Biochemist: The target is the sporulation protein SsgA: MEATIEEEIDLRLVLSPDNGITVPARLRYRTDDPYAVHVSFHIHSDTPVHWTFARELLIEGVFRPCGQGDVRVWPTRHAAQPVVCLALSSPDGDALLETPTVTVSSWLERTLRAVPPGGEAGLLGIEEGLEALLSPES

The starting binder is a nanobody, numbered sequentially rather than by an antibody scheme: QLQLVESGGGLVQAGGSMRLSCAASGTISNMYMGWHRQAPGKQRELVAKILLSITYLDDSVKGRFTISRDNTKNTVYLQMNSLKVEDTAVYYCAAQGDNDPEPEYWGQGTQVTVSS

A model of the two together, with the target as the first chain:
């Protein structure tokens, strides 16, 4: 059975070392796209910014700095509170975002209860797996 | 002050399994808990960490080791399967109350010896 794990959270958008603003955001995980997480938020308009990246990248970022290309994640502290930082880079600009570690970890835990680590391939189904194996490009 | 006590180490043949336990003297909720190991002549290295139920495993043990916790017992476990001689080390339980890379509390360690 397909499921969507969502949570609306507050991110802190870092503007300078001493200045940030709270932006509402939406975390989504779908069991029919089991390797990815989706983050949506608004910065300066009613049009949301959408980012998609590996669930494993976010999980690893709870524990150590990680990232490739446009998305980097690492644990740190803000005012003695443990936070996870997310650095997003695009041609239109960069964003540095923070969320309390407990917030992102609790949501990730819900996604892991739906799809345990290593269980993602099973959700792609036997037919999708056979197509990948039979494809000359796979 | 949090105290950590490891148990479950010993001698095991390659290919075998072993479960380590780490009992904490107080609540470990919201703490990073982990296992490190130190082989003779090597630096101590991170093996696994857990926060709530989210886990991290070093690449050398992925697919073979599992970390878990039981908050009602304030205990963290390391299940080690398909053991290799290279896994021979003293295994230390560690607790970290912040997100800095260094744990604040350490256990005394338990020896794991994997024989061929």

Where do they meet?

Structural biologist: The structures and their effects on binding are all computed, with no experimental test. The site centers on the target's V62 and F63, flanked by a helix bearing S105, L108 and E109 and a strand bearing P75, T76 and R77.

The binder surrounds target F63 with Y32 from CDR1 and K49, L51, I54 and Y56 from CDR2. Binder S53 hydrogen-bonds to target E109, while D98 and N99 in CDR3 lie along the strand. Framework K62 forms a salt bridge with target E56.

Biochemist: That is our working design, then, until a step improves on it. True or false: with Y32L, Y56E and N99Y, it no longer binds as well.

Structural biologist: True, it is predicted to bind less well. All three original residues make hydrogen bonds: Y32 to the backbone of target V62, Y56 to target R64, and N99 to the backbone of target T76 and V83. The variant has no reliable placement, so I can't say which bonds survive. The swaps are dropped.

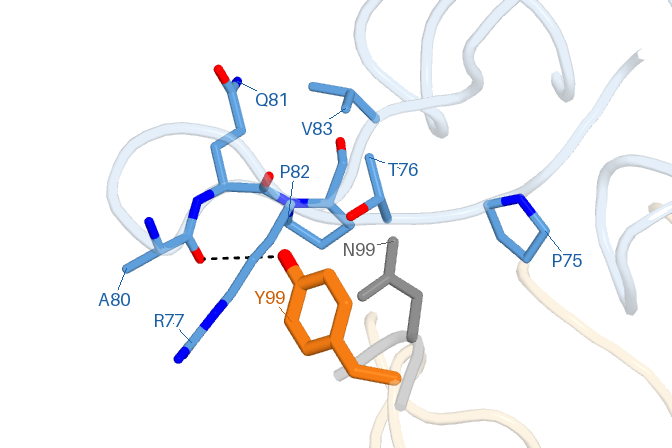
N99Y near target P75, T76 and V83, with the old side chain gray, the new one orange and target residues blue. Dashes in these pictures mark polar contacts in a single prediction; only those that persist from model to model count as bonds in the text.

Biochemist: What do Y32F, S53M and T55V do to binding?

Structural biologist: They weaken predicted binding. The first two remove hydroxyls from residues that hydrogen-bond to target V62 and E109, whereas T55 only grazes target I59 and F63. Losing those bonds is a plausible cost, but the new pose is too uncertain to confirm it.

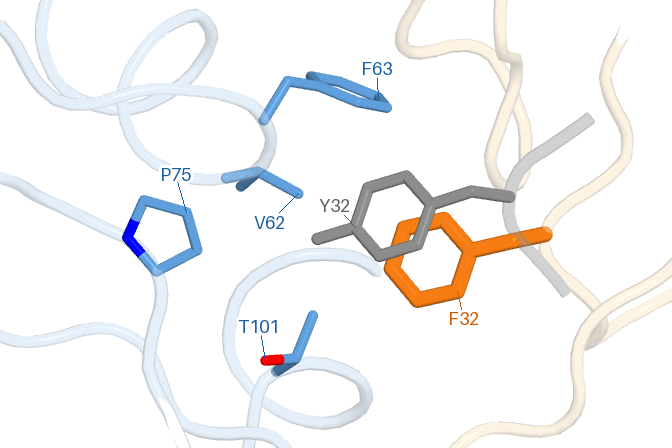
Y32F beside target V62 and F63.

Biochemist: Will the target be bound less tightly after Y56W, D98W and N99M?

Structural biologist: Yes, less tightly, by the prediction. Binder Y56 rests against target E60, F63 and R64, D98 against target R77, and N99 against the neighboring strand residues. Larger, greasier side chains may suit these partly polar surroundings poorly, though their contacts are unresolved.

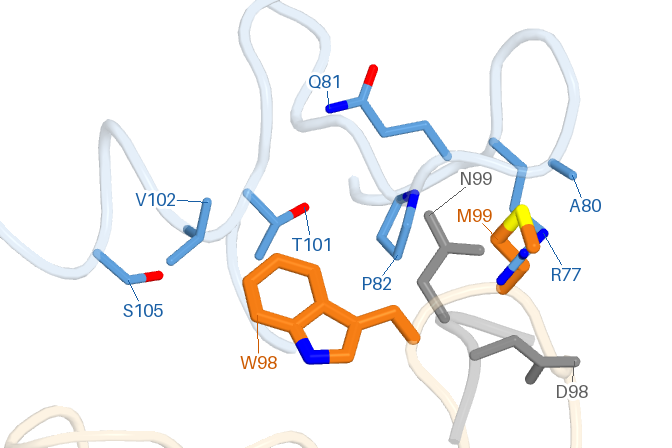
N99M and D98W, overlaid on the earlier design's pose, near target R77 and P82.

Biochemist: Would a variant with K49V, L52I and N99D bind more weakly than the working design, or more strongly?

Structural biologist: More weakly, the model suggests. Valine shortens a side chain that reaches target F63, and aspartate lacks the amide with which N99 can donate hydrogen bonds to the target backbone. L52 only brushes the helix around target S105. Without a dependable pose, no single swap takes the blame.

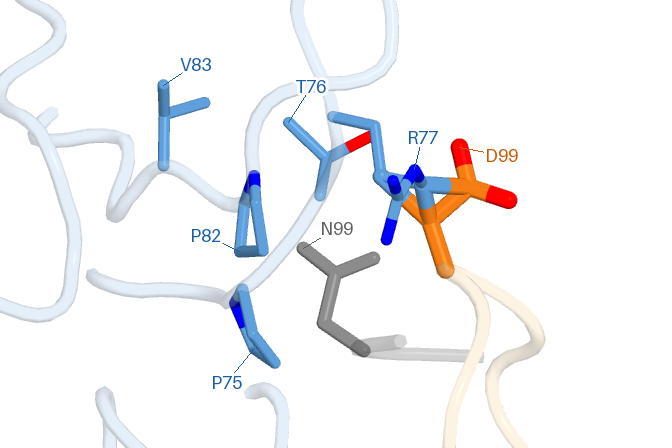
N99D near target P75, T76 and V83.

Biochemist: Tell me whether L51A, S53R and D98F improve affinity.

Structural biologist: No, predicted affinity drops. Alanine trims a side chain that touches target F63, and phenylalanine removes a negative charge beside target R77. Arginine could in principle pair with target E109, the partner of S53, but there is no trustworthy geometry to show that.

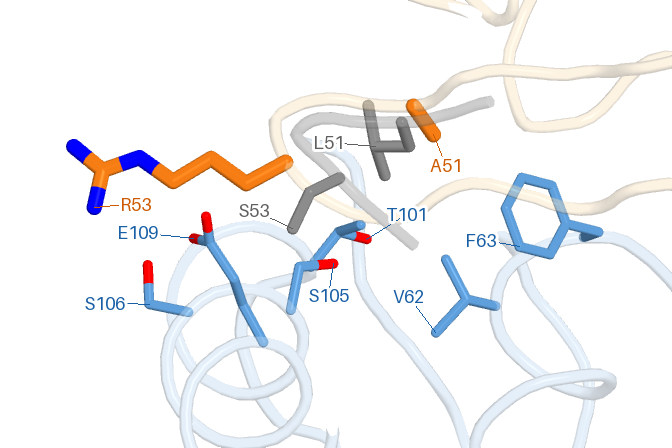
L51A and S53R with target F63, S105 and E109.

Biochemist: True or false: with N30S, I54Q and G97A, the binder falls short of the working design.

Structural biologist: True, its computed binding is weaker. N30 and G97 have no stable target contacts, while I54 nestles among target F63, S105 and L108. A polar amide in that largely hydrophobic spot is my suspect, although the swaps come together and the variant's position is uncertain.

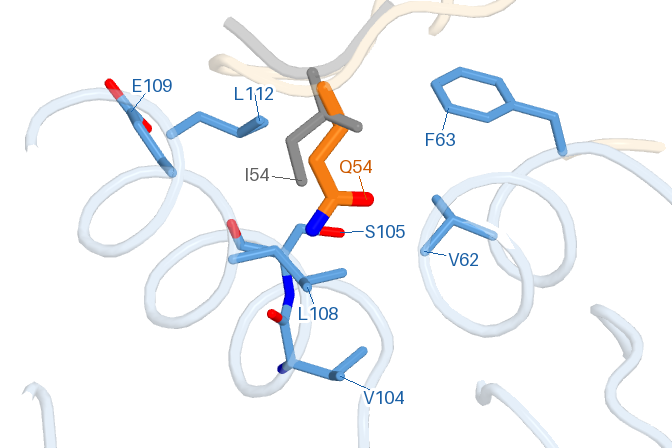
I54Q, overlaid on the earlier design's pose, among target F63, S105 and L108.

Biochemist: What do L51D, T55V and Y56W do to binding?

Structural biologist: They are predicted to weaken it. All three positions border target F63, T55 only faintly. Aspartate may put a charge against that ring, and tryptophan may not reproduce the hydrogen bond from Y56 to target R64. Both are inferences from the old contacts, since the new ones can't be assigned.

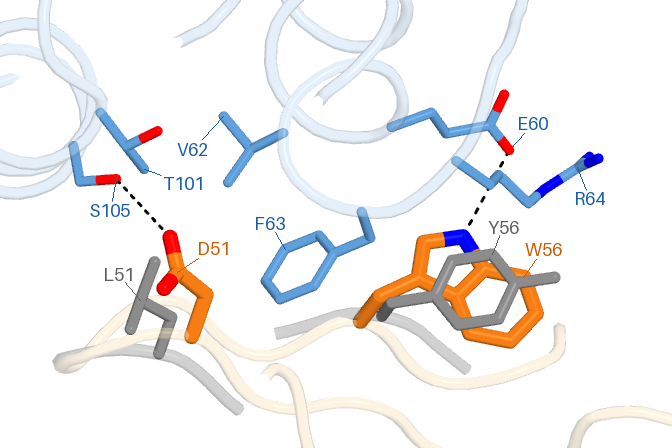
Y56W and L51D around target E60, F63 and R64.

Biochemist: Will the target be held less tightly after Y32G, L52Q and N99S?

Structural biologist: Yes, a looser hold is expected. Glycine removes the ring lying against target V62 and F63, serine shortens the reach toward the target strand, and glutamine changes a marginal helix contact. No clear pose emerges to separate these effects. The starting sequence remains the working design.

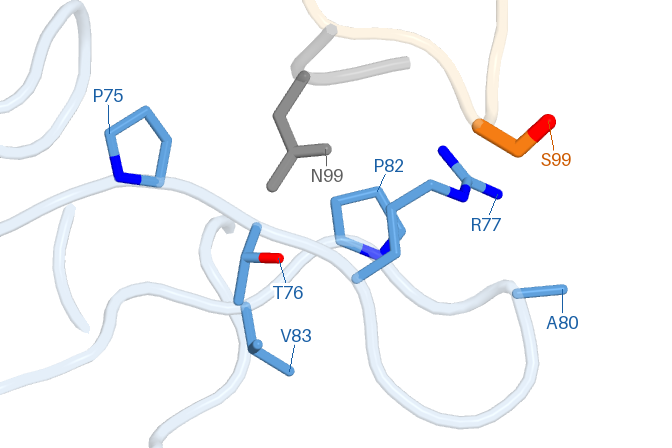
N99S, overlaid on the earlier design's pose, near target P75, T76 and V83.

Biochemist: Would I54L alone bind more weakly or more strongly?

Structural biologist: More strongly, by the prediction. Leucine keeps isoleucine's contacts with target F63, S105 and L108 and also reaches V62 and E109. Binder S53 gains a backbone hydrogen bond to that glutamate. Leucine branches farther from the backbone, which seems to fit better between the target helices. Binder Y56 loses touch with target E60 and the framework salt bridge disappears, yet the swap is carried forward.

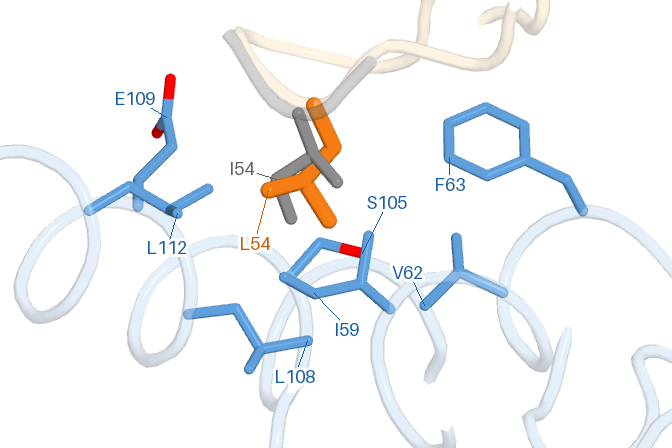
I54L among target V62, F63, L108 and E109.

Biochemist: Does S53T improve the affinity of this new working design?

Structural biologist: No, modeled affinity falls. Threonine keeps the hydrogen bonding to target E109 but loses serine's close fit against it, and binder L52 comes away from target S105. The extra methyl may disturb how the loop sits on the helix. The contacts lost in the previous step return, apparently without compensating, so S53 stays.

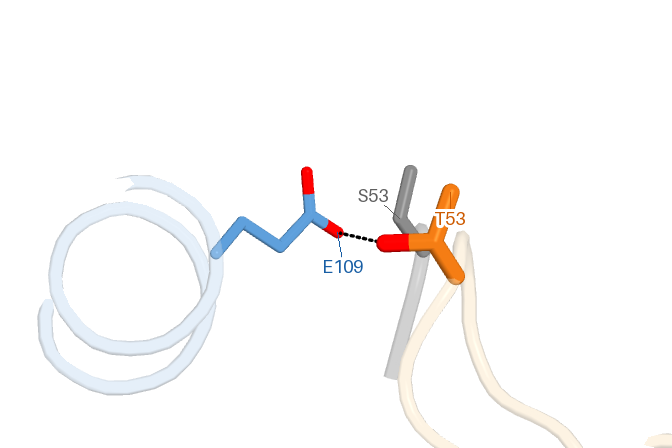
S53T beside target E109.

Biochemist: True or false: with G97S, the binder no longer binds as well.

Structural biologist: False, it is predicted to bind better. Glycine skims target R77, and serine just grazes target P82, so direct contact explains little. Binder N99 settles against target P75, which suggests that a less flexible residue at 97 helps position CDR3. The working design takes up G97S.

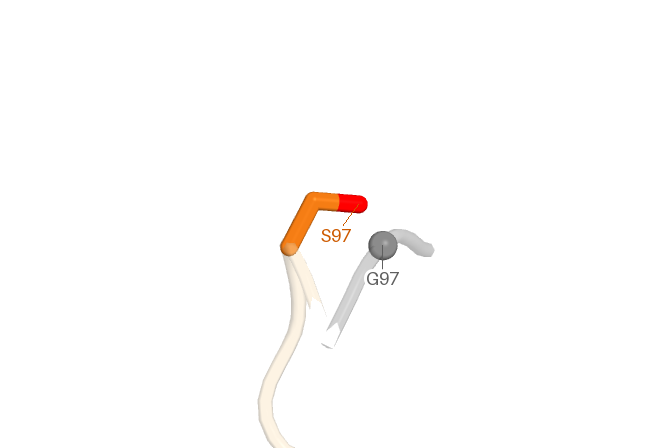
G97S, with no target residue close enough to be drawn.

Biochemist: What do L52R, Q96S and N99W do to binding?

Structural biologist: They strengthen it in the model, and all are kept. L52 lies against target S105 and E109 at this stage; arginine gives up the former and forms a salt bridge with the latter. Tryptophan extends the contact at 99 from target P75 to T76 as well. Position 96 has no lasting contact either way. Charge pairing and broader coverage are both plausible contributors, but this step isolates neither.

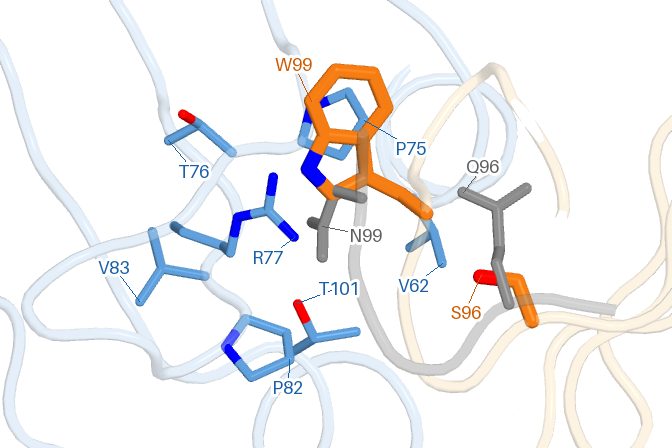
N99W and Q96S with target P75, T76 and R77.

Biochemist: Will the target be bound less tightly after L57Y, P101D and E102D?

Structural biologist: No, more tightly, according to the prediction. None of these positions touches the target consistently, before or after. Elsewhere, binder R52 gains contact with target S105 and S106, and L54 with target I59, while binder K62 loses a salt bridge to target E56 that comes and goes between models. The benefit may be indirect, through loop shape. All three join the working design.

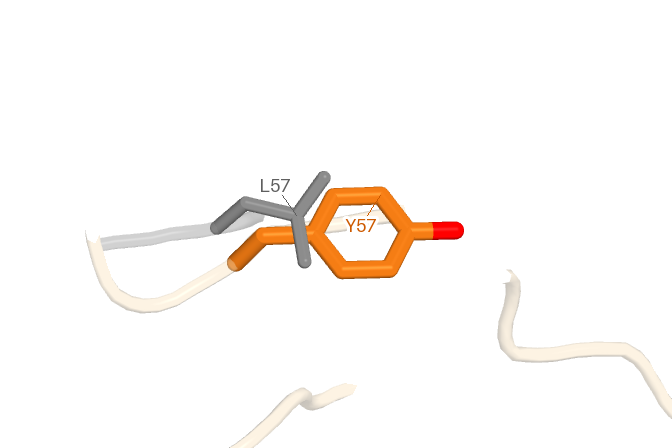
L57Y, with no target residue near enough to show.

Biochemist: Would adding D100S and P103A make binding weaker or stronger?

Structural biologist: Stronger is the prediction, so both are retained. Neither the old nor the new residues make persistent contact with the target, and the contacts don't explain the gain.

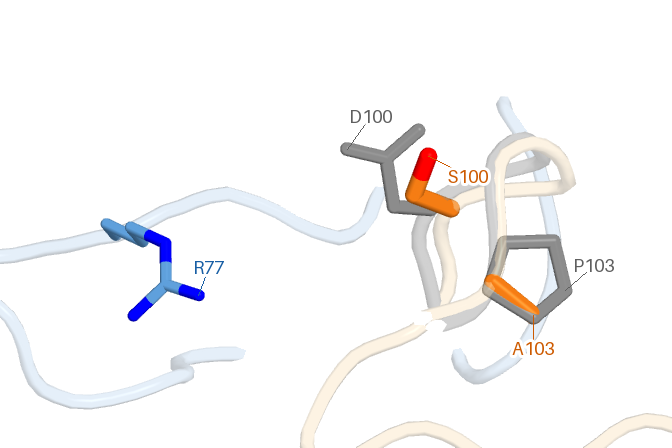
D100S and P103A with target R77.

Biochemist: Tell me whether L54I, W99Y and D101P improve affinity.

Structural biologist: No, computed affinity drops sharply. Isoleucine at 54 loses target I59, V62 and L112, all of which leucine now reaches. Tyrosine at 99 keeps target P75 and T76 but loses R77, and position 101 still makes no steady contact. Thinner packing at both the helices and the strand may account for the drop. The working design is unchanged.

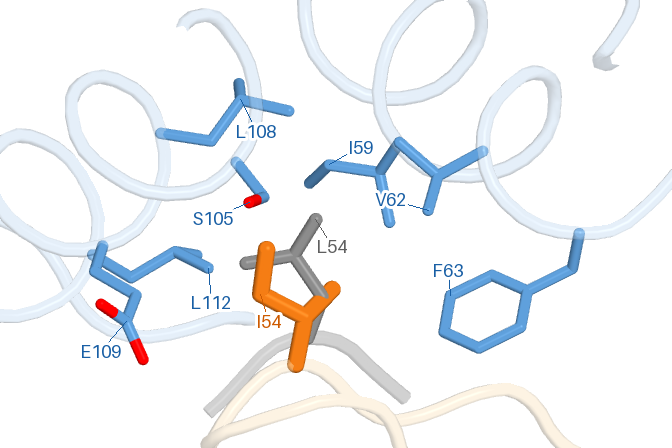
L54I among target I59, V62, F63 and L112.

Biochemist: True or false: with just L54I, the binder holds less well than the working design.

Structural biologist: True, predicted binding is weaker, so leucine stays. Isoleucine touches target F63, S105, L108 and L112 here but misses I59, V62 and E109. That supports shape, beyond hydrophobicity alone, as what matters. The loss is smaller than in the previous step, suggesting that W99Y, D101P or both add to the cost there.

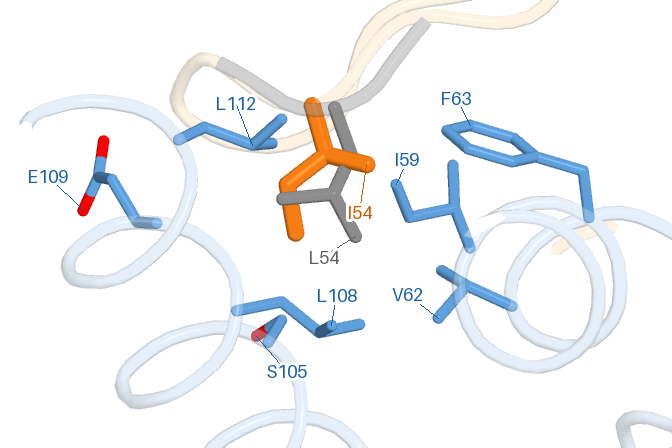
L54I alone, with target I59, V62, F63 and E109.

Biochemist: What does W99Q do to binding?

Structural biologist: Nothing notable; predicted binding holds about steady. Tryptophan covers target P75, T76 and R77, whereas glutamine touches target F63 and P75, and binder S97 gains a hydrogen bond to R77. These changes may offset one another, so a large ring doesn't appear essential. With no clear gain, W99 stays.

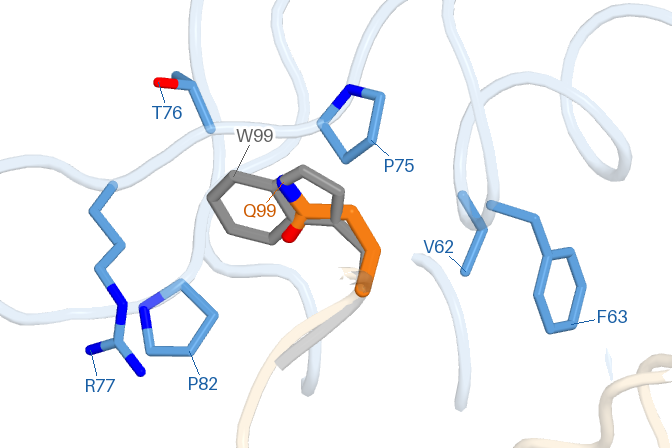
W99Q near target F63, P75, T76 and R77.

Biochemist: Will the target be bound less tightly after D98L?

Structural biologist: Yes, far less tightly in the model. D98 lies against target R77 and forms a salt bridge with it. Leucine loses both interactions and touches target P82 instead, while binder L54 slips from target E109 and L112. The charge pair may therefore help seat the whole binder. The swap is discarded.

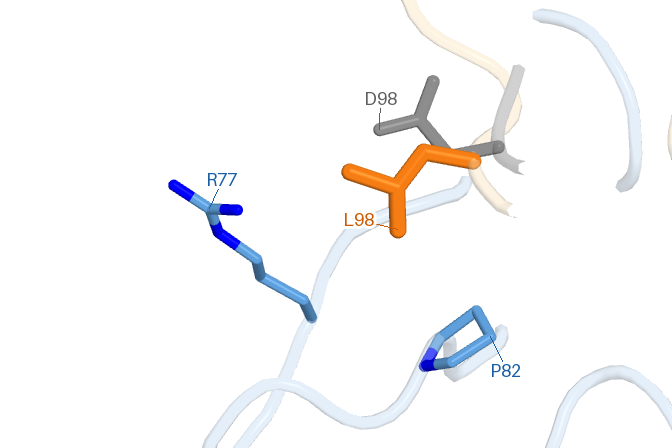
D98L with target R77 and P82.

Biochemist: Which design comes out best overall?

Structural biologist: The one carrying L52R, I54L, L57Y, Q96S, G97S, N99W, D100S, P101D, E102D and P103A. It is predicted to bind far better than the start, with a confidently modeled interface. Its sequence is: QLQLVESGGGLVQAGGSMRLSCAASGTISNMYMGWHRQAPGKQRELVAKILRSLTYYDDSVKGRFTISRDNTKNTVYLQMNSLKVEDTAVYYCAASSDWSDDAEYWGQGTQVTVSS

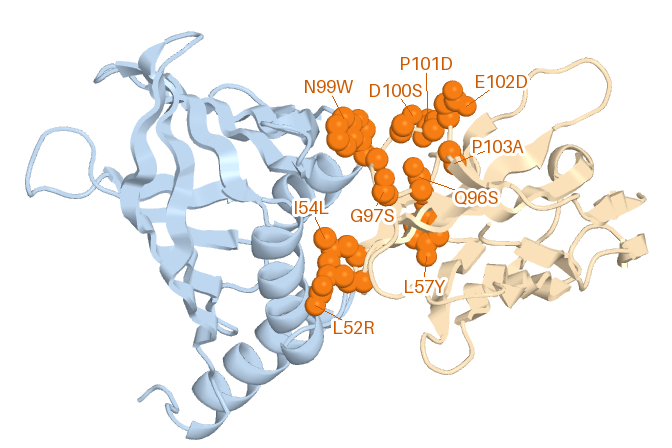
The whole final complex, with the target pale blue, the binder pale orange and side chains that differ from the start as orange spheres.

Biochemist: So what does this target want from a binder?

Structural biologist: The predictions favor a hydrophobic center with complementary charges on either side. At the center, binder L54 fits among target I59, V62, F63, L108 and L112, and it beats isoleucine in both direct comparisons. Binder Y32, K49, L51 and Y56 enclose target F63, with the tyrosines adding hydrogen bonds. Every variant altering those four fares worse, though always alongside other swaps.

On one side, target E109 is met by a small serine at binder position 53 and an arginine at 52, the latter supported only as part of a group. On the other, target R77 favors aspartate at binder position 98. Serine is preferred to glycine at 97, and 99 accepts tryptophan or glutamine about equally. Loop residues outside the contact surface can matter too.

The predictions argue against beta-branched replacements at 53 and 54, against a hydrophobic residue in place of D98 and, more tentatively, against stripping away the side chains around target F63.